Interviewer: A tryptophan in one of the target's loops sits at the centre of this site. The target is a HypC/HybG/HupF family hydrogenase formation chaperone from the Bacteroidota/Chlorobiota group, and the binder is a nanobody.

Target: MCLAVPGKIVSINSTDPELKMAKVDFDGMLADVCIQWLPEEVKVGDYILAHVGMALNKLDEEDARLTLESLRQMGELNEGNAAIDDS

Starting nanobody: QVQLVESGGGLVQAGGSLRLSCAASGFTYDPLAMGWYRQAPGKQRELVAAIILLGVINYADFVEGRFTISRGNAKNTVYLQMNSLSVEDTAVYYCATLERDYEGRFTLYWGQGTQVTVSS

How do they meet?

Designer: The binder's framework and all three CDR loops gather around that residue, target Trp37, while CDR2 and CDR3 also cover target His51 through Leu56. Numbering is sequential along each chain, without an antibody scheme. All structures and outcomes here are computed predictions, untested by experiment. Each variant is built on and compared with the best design so far, the template.

Interviewer: Binder leucine 32, in CDR1, only grazes target Met54. Is changing it to valine harmful or helpful?

Designer: Helpful, by prediction, so valine joins the template. It rests against Met54, perhaps because a shorter hydrophobic side chain fits more comfortably there.

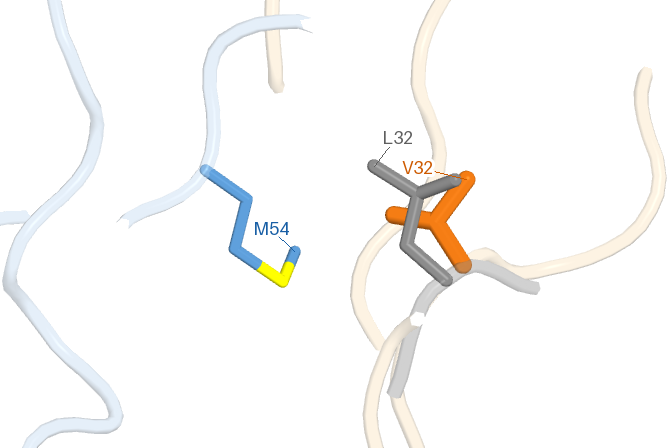
Leucine 32 to valine beside target Met54, with the old side chain gray, the new one orange and target residues blue. Here and below, any dashes link polar atoms that lie close in one sampled model; some don't hold up in repeat predictions, and the text doesn't count them.

Interviewer: In CDR2, leucine 53 lies against target His51 and Met54. What is your verdict on phenylalanine there?

Designer: A predicted hindrance, and the template stays. This variant has no reliable placement on the target, so crowding by the ring is only a guess.

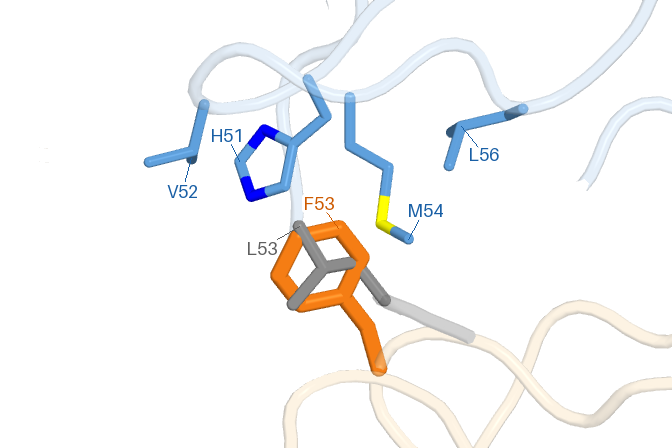
Leucine 53 to phenylalanine, with target His51, Val52, Met54 and Leu56.

Interviewer: Take leucine 54 to phenylalanine with phenylalanine 106 to proline. The CDR2 leucine touches target His51, and the CDR3 ring covers target Leu19, Met21, Cys34 and Gly53. Does the pair strengthen binding?

Designer: No, predicted binding gets much weaker, and the complex's geometry is uncertain. Proline removes a broad hydrophobic surface and constrains the backbone, but either edit could be responsible.

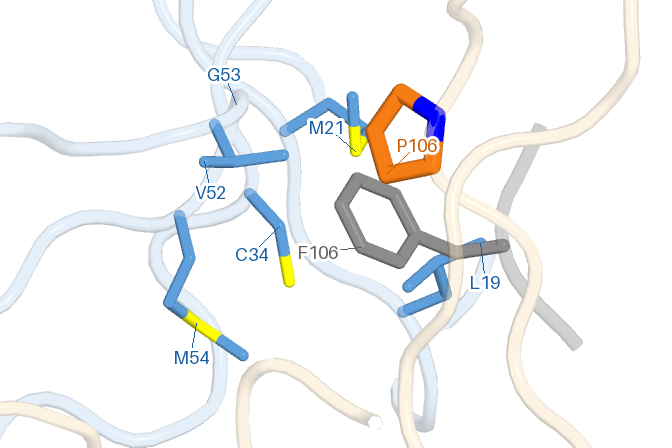
Phenylalanine 106 to proline, with target Leu19, Met21, Cys34 and Gly53.

Interviewer: Binder tyrosine 59 brushes target Pro39, and leucine 108 in CDR3 meets target Glu18 and Trp37. Is tyrosine 59 to aspartate with leucine 108 to tyrosine worth synthesizing?

Designer: No, it is expected to bind far worse. Without a trustworthy structure, I cannot separate the new charge in CDR2 from the extra bulk near Trp37.

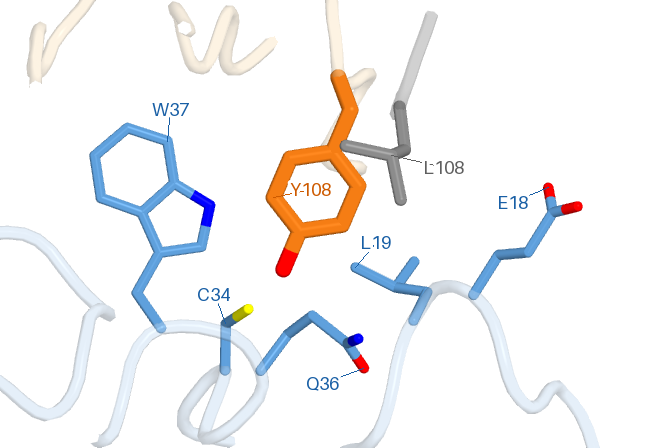
Leucine 108 to tyrosine, with target Glu18, Gln36 and Trp37.

Interviewer: Binder leucine 53 still touches target His51 and Met54, while arginine 100 in CDR3 leans on target Val52 and hydrogen-bonds to its backbone. Does leucine 53 to isoleucine with arginine 100 to asparagine do anything?

Designer: Yes, it weakens predicted binding, and the new contacts are unclear. Asparagine may be too short to reach that backbone, or isoleucine's branching may fit poorly.

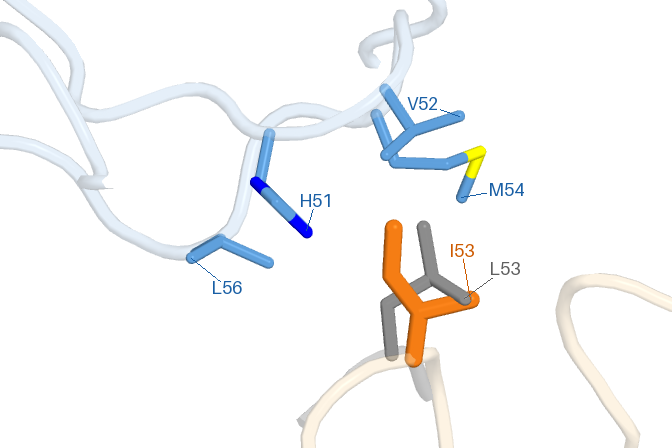
Leucine 53 to isoleucine, with target His51, Val52, Met54 and Leu56.

Interviewer: Valine 56 in CDR2 hardly reaches target Leu56, and leucine 98 in CDR3 presses on target Trp37. Does valine 56 to isoleucine with leucine 98 to serine reduce the hold?

Designer: No, the modelled hold becomes much firmer, and both enter the template. Isoleucine nestles against target Leu56, while serine keeps contact with Trp37 and adds a hydrogen bond, plausibly to the ring NH. Binder Phe106 trades target Leu19 and Met21 for Met54, which binder Ile52 releases. Better packing and the new bond could both contribute.

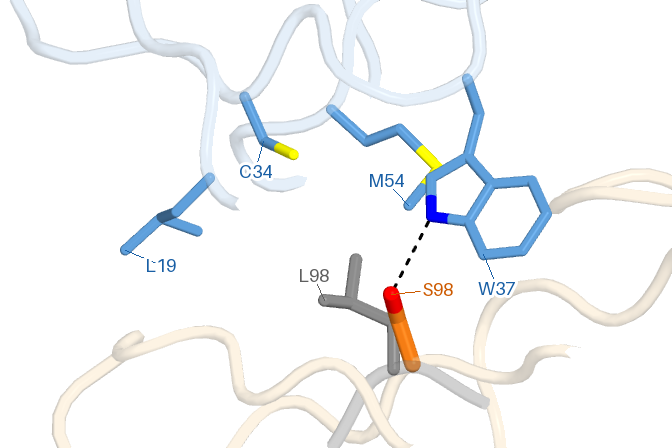
Leucine 98 to serine, with target Leu19, Cys34, Trp37 and Met54.

Interviewer: Threonine 107 in CDR3 makes no lasting contact with the target. Is serine there harmful or helpful?

Designer: Helpful in the predictions, and it is carried forward. Serine makes no lasting contact either, and packing is lost between binder Arg100 and target Val52, and between binder Leu108 and target Glu18. The contacts do not explain this gain.

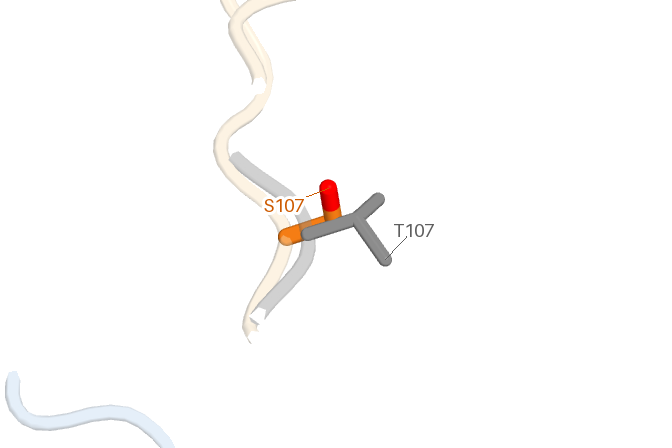
Threonine 107 to serine, with no target residue close enough to draw.

Interviewer: Asparagine 58 in CDR2 hydrogen-bonds to the backbone of target Trp37 and Leu56 and touches Pro39. Is phenylalanine there a help, a hindrance or neither?

Designer: A large hindrance, as computed. The ring touches the same residues without those hydrogen bonds, and binder Leu54 leaves target His51. Hydrophobic contact apparently cannot replace a polar bridge between backbone segments.

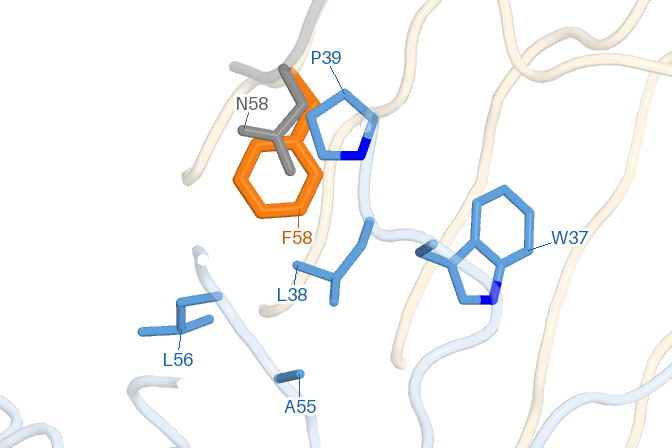
Asparagine 58 to phenylalanine, with target Trp37, Pro39 and Leu56.

Interviewer: Alanine 96 in CDR3 sits against target Trp37. Does changing it to tyrosine strengthen the hold?

Designer: No, predicted binding is far weaker. No dependable arrangement emerges, though a space suited to a methyl group probably cannot take a ring.

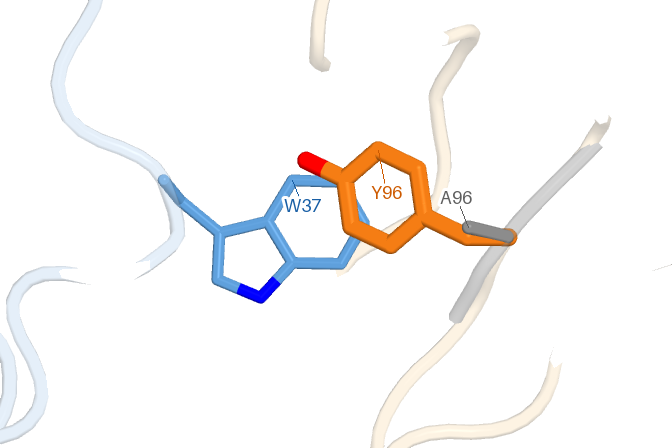
Alanine 96 to tyrosine, laid onto the template's pose beside target Trp37.

Interviewer: Glycine 35 in CDR1 skims target Trp37, and binder phenylalanine 106 now covers target Cys34, Gly53 and Met54. Is glycine 35 to asparagine with phenylalanine 106 to isoleucine worth making?

Designer: No, it is predicted to bind far worse, with no clear docking position. Asparagine might crowd the tryptophan, or isoleucine might cover the ring's patch poorly.

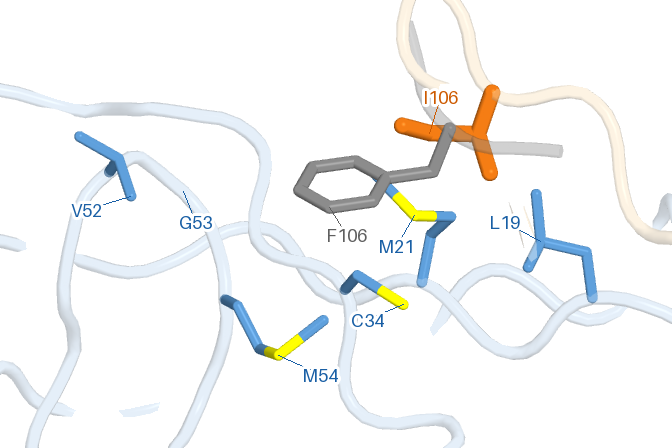
Phenylalanine 106 to isoleucine, laid onto the template's pose with target Cys34, Gly53 and Met54.

Interviewer: Binder valine 32 contacts target Met54, while serine 107 has no steady partner. Does valine 32 to isoleucine with serine 107 to threonine affect binding at all?

Designer: Yes, computed binding weakens. Isoleucine still meets Met54, and binder Phe106 regains target Leu19. Undoing the favorable serine edit may be enough to explain the loss.

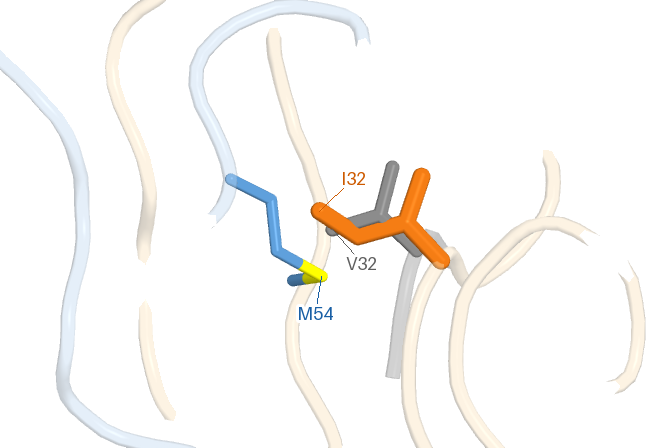
Valine 32 to isoleucine beside target Met54.

Interviewer: Binder leucine 108 now lies against target Gln36 and Trp37. Does changing it alone to tyrosine reduce the hold?

Designer: Yes, the predicted hold is greatly reduced. The structure is uncertain, but tyrosine may be too bulky here. This edit could also account for the earlier loss alongside aspartate 59.

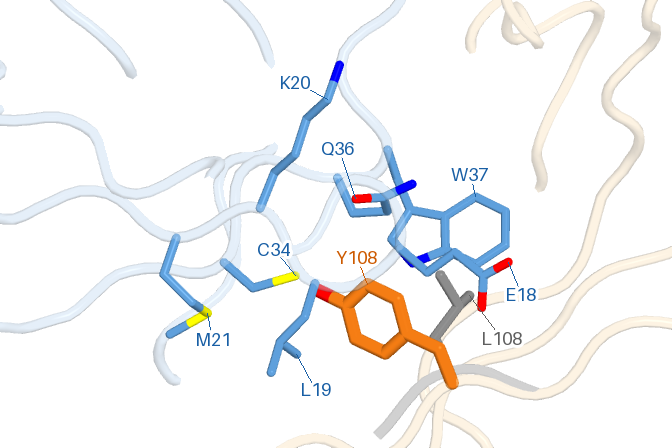
Leucine 108 to tyrosine, with target Glu18, Leu19, Gln36 and Trp37.

Interviewer: Binder arginine 100 retains its hydrogen bond to the backbone of target Val52. Is tyrosine there harmful or helpful?

Designer: Harmful, as modelled. Tyrosine touches Val52 but loses the bond, suggesting that this spot prefers a long, flexible donor.

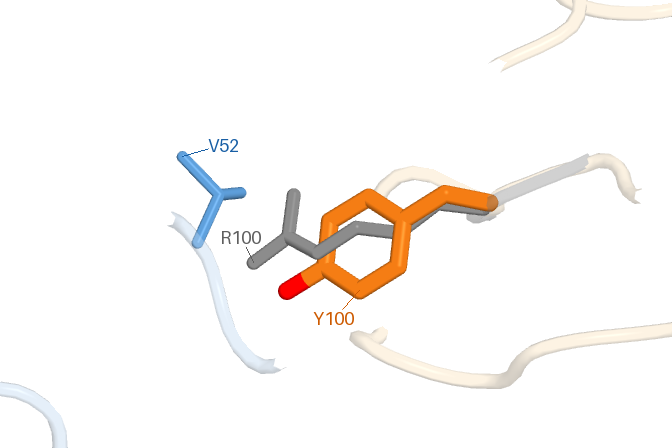
Arginine 100 to tyrosine beside target Val52.

Interviewer: What is your verdict on valine 32 to tyrosine with phenylalanine 106 to glutamine? Both old residues touch target Met54, and the phenylalanine also covers Cys34 and Gly53.

Designer: A predicted hindrance. Tyrosine hydrogen-bonds to the backbone of target Val52, Gly53 and Met54, and rests on Val52 and Met54. Glutamine bonds to the Gly53 backbone. However, the phenylalanine's packing and binder Arg100's bond disappear, which may outweigh those gains.

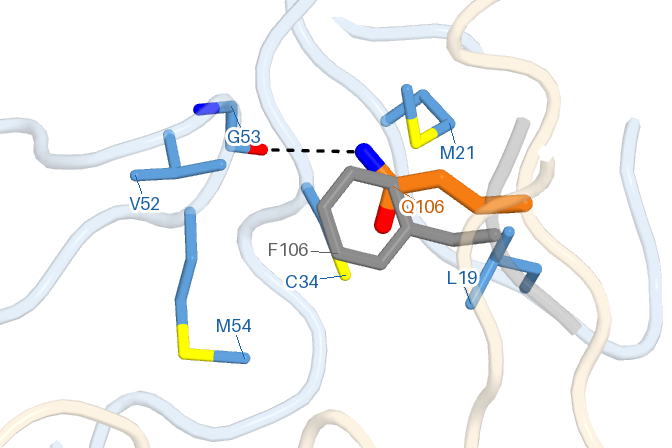
Phenylalanine 106 to glutamine, with target Cys34, Val52, Gly53 and Met54.

Interviewer: Binder isoleucine 56 leans on target Leu56. Does changing it to threonine strengthen binding?

Designer: No, predicted binding stays roughly level, and the template keeps isoleucine. Threonine scarcely reaches target Leu56, but binder Leu54 picks up that contact, possibly compensating.

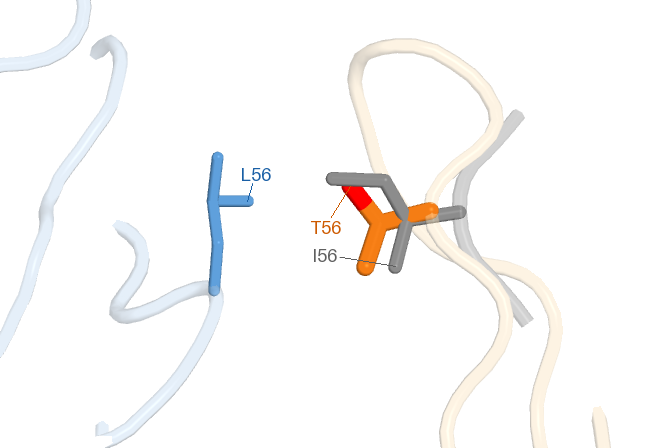
Isoleucine 56 to threonine beside target Leu56.

Interviewer: Binder asparagine 58 still bridges the backbone of target Trp37 and Leu56, next to Pro39. Is a variant with tyrosine there worth synthesizing?

Designer: No, expected binding is far worse. Tyrosine contacts those residues and bonds to the Leu56 backbone, but the Trp37 bond is gone. Binder Ile52 also loses target Leu56, and binder Leu54 loses target His51. As with phenylalanine, a ring seems to break the bridge and disturb its neighbours.

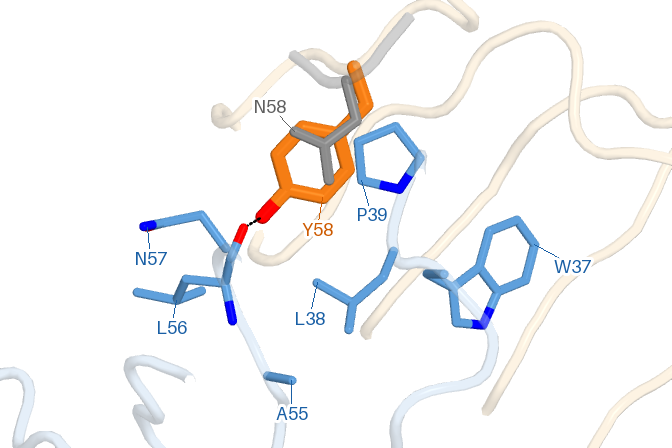
Asparagine 58 to tyrosine, with target Trp37, Pro39 and Leu56.

Interviewer: Which design is best overall?

Designer: The one combining leucine 32 to valine, valine 56 to isoleucine, leucine 98 to serine and threonine 107 to serine. It is predicted to be far better than the start, with moderate confidence in its interface.

Final nanobody: QVQLVESGGGLVQAGGSLRLSCAASGFTYDPVAMGWYRQAPGKQRELVAAIILLGIINYADFVEGRFTISRGNAKNTVYLQMNSLSVEDTAVYYCATSERDYEGRFSLYWGQGTQVTVSS

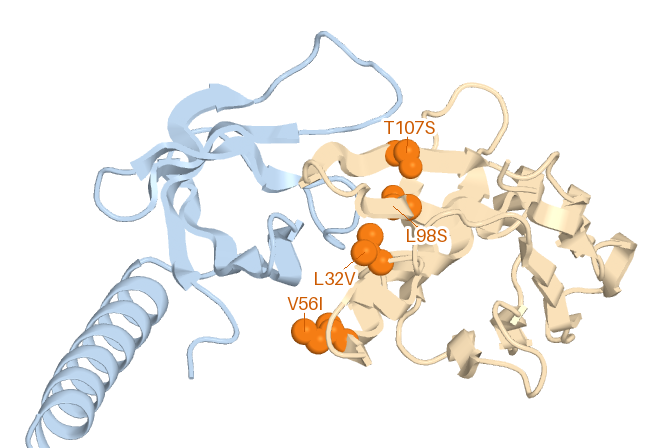
The final complex, with the target pale blue, the binder pale orange and side chains that differ from the start as orange spheres.

Interviewer: What does this target want from a binder?

Designer: Around target Trp37, the predictions favor small side chains at binder Ala96 and Ser98, the latter offering a hydrogen bond, although its benefit is never isolated. Binder Tyr37, Leu47, Ile52 and Leu108 add hydrophobic walls, and Tyr37 also bonds to target Gln36.

They favor polar partners for the target's backbone: a compact amide at binder Asn58 and a long donor at Arg100. Around target Met54, they favor the binder's hydrophobic Val32, Leu53 and Phe106, though Phe106 is only ever changed alongside another edit. Binder position 56 tolerates threonine, and 107 prefers serine to threonine for reasons unclear.

Above all, they argue against aromatic rings at binder positions 58, 96 and 108, and less strongly at 53 and 100, and against trading a backbone hydrogen bond for more packing.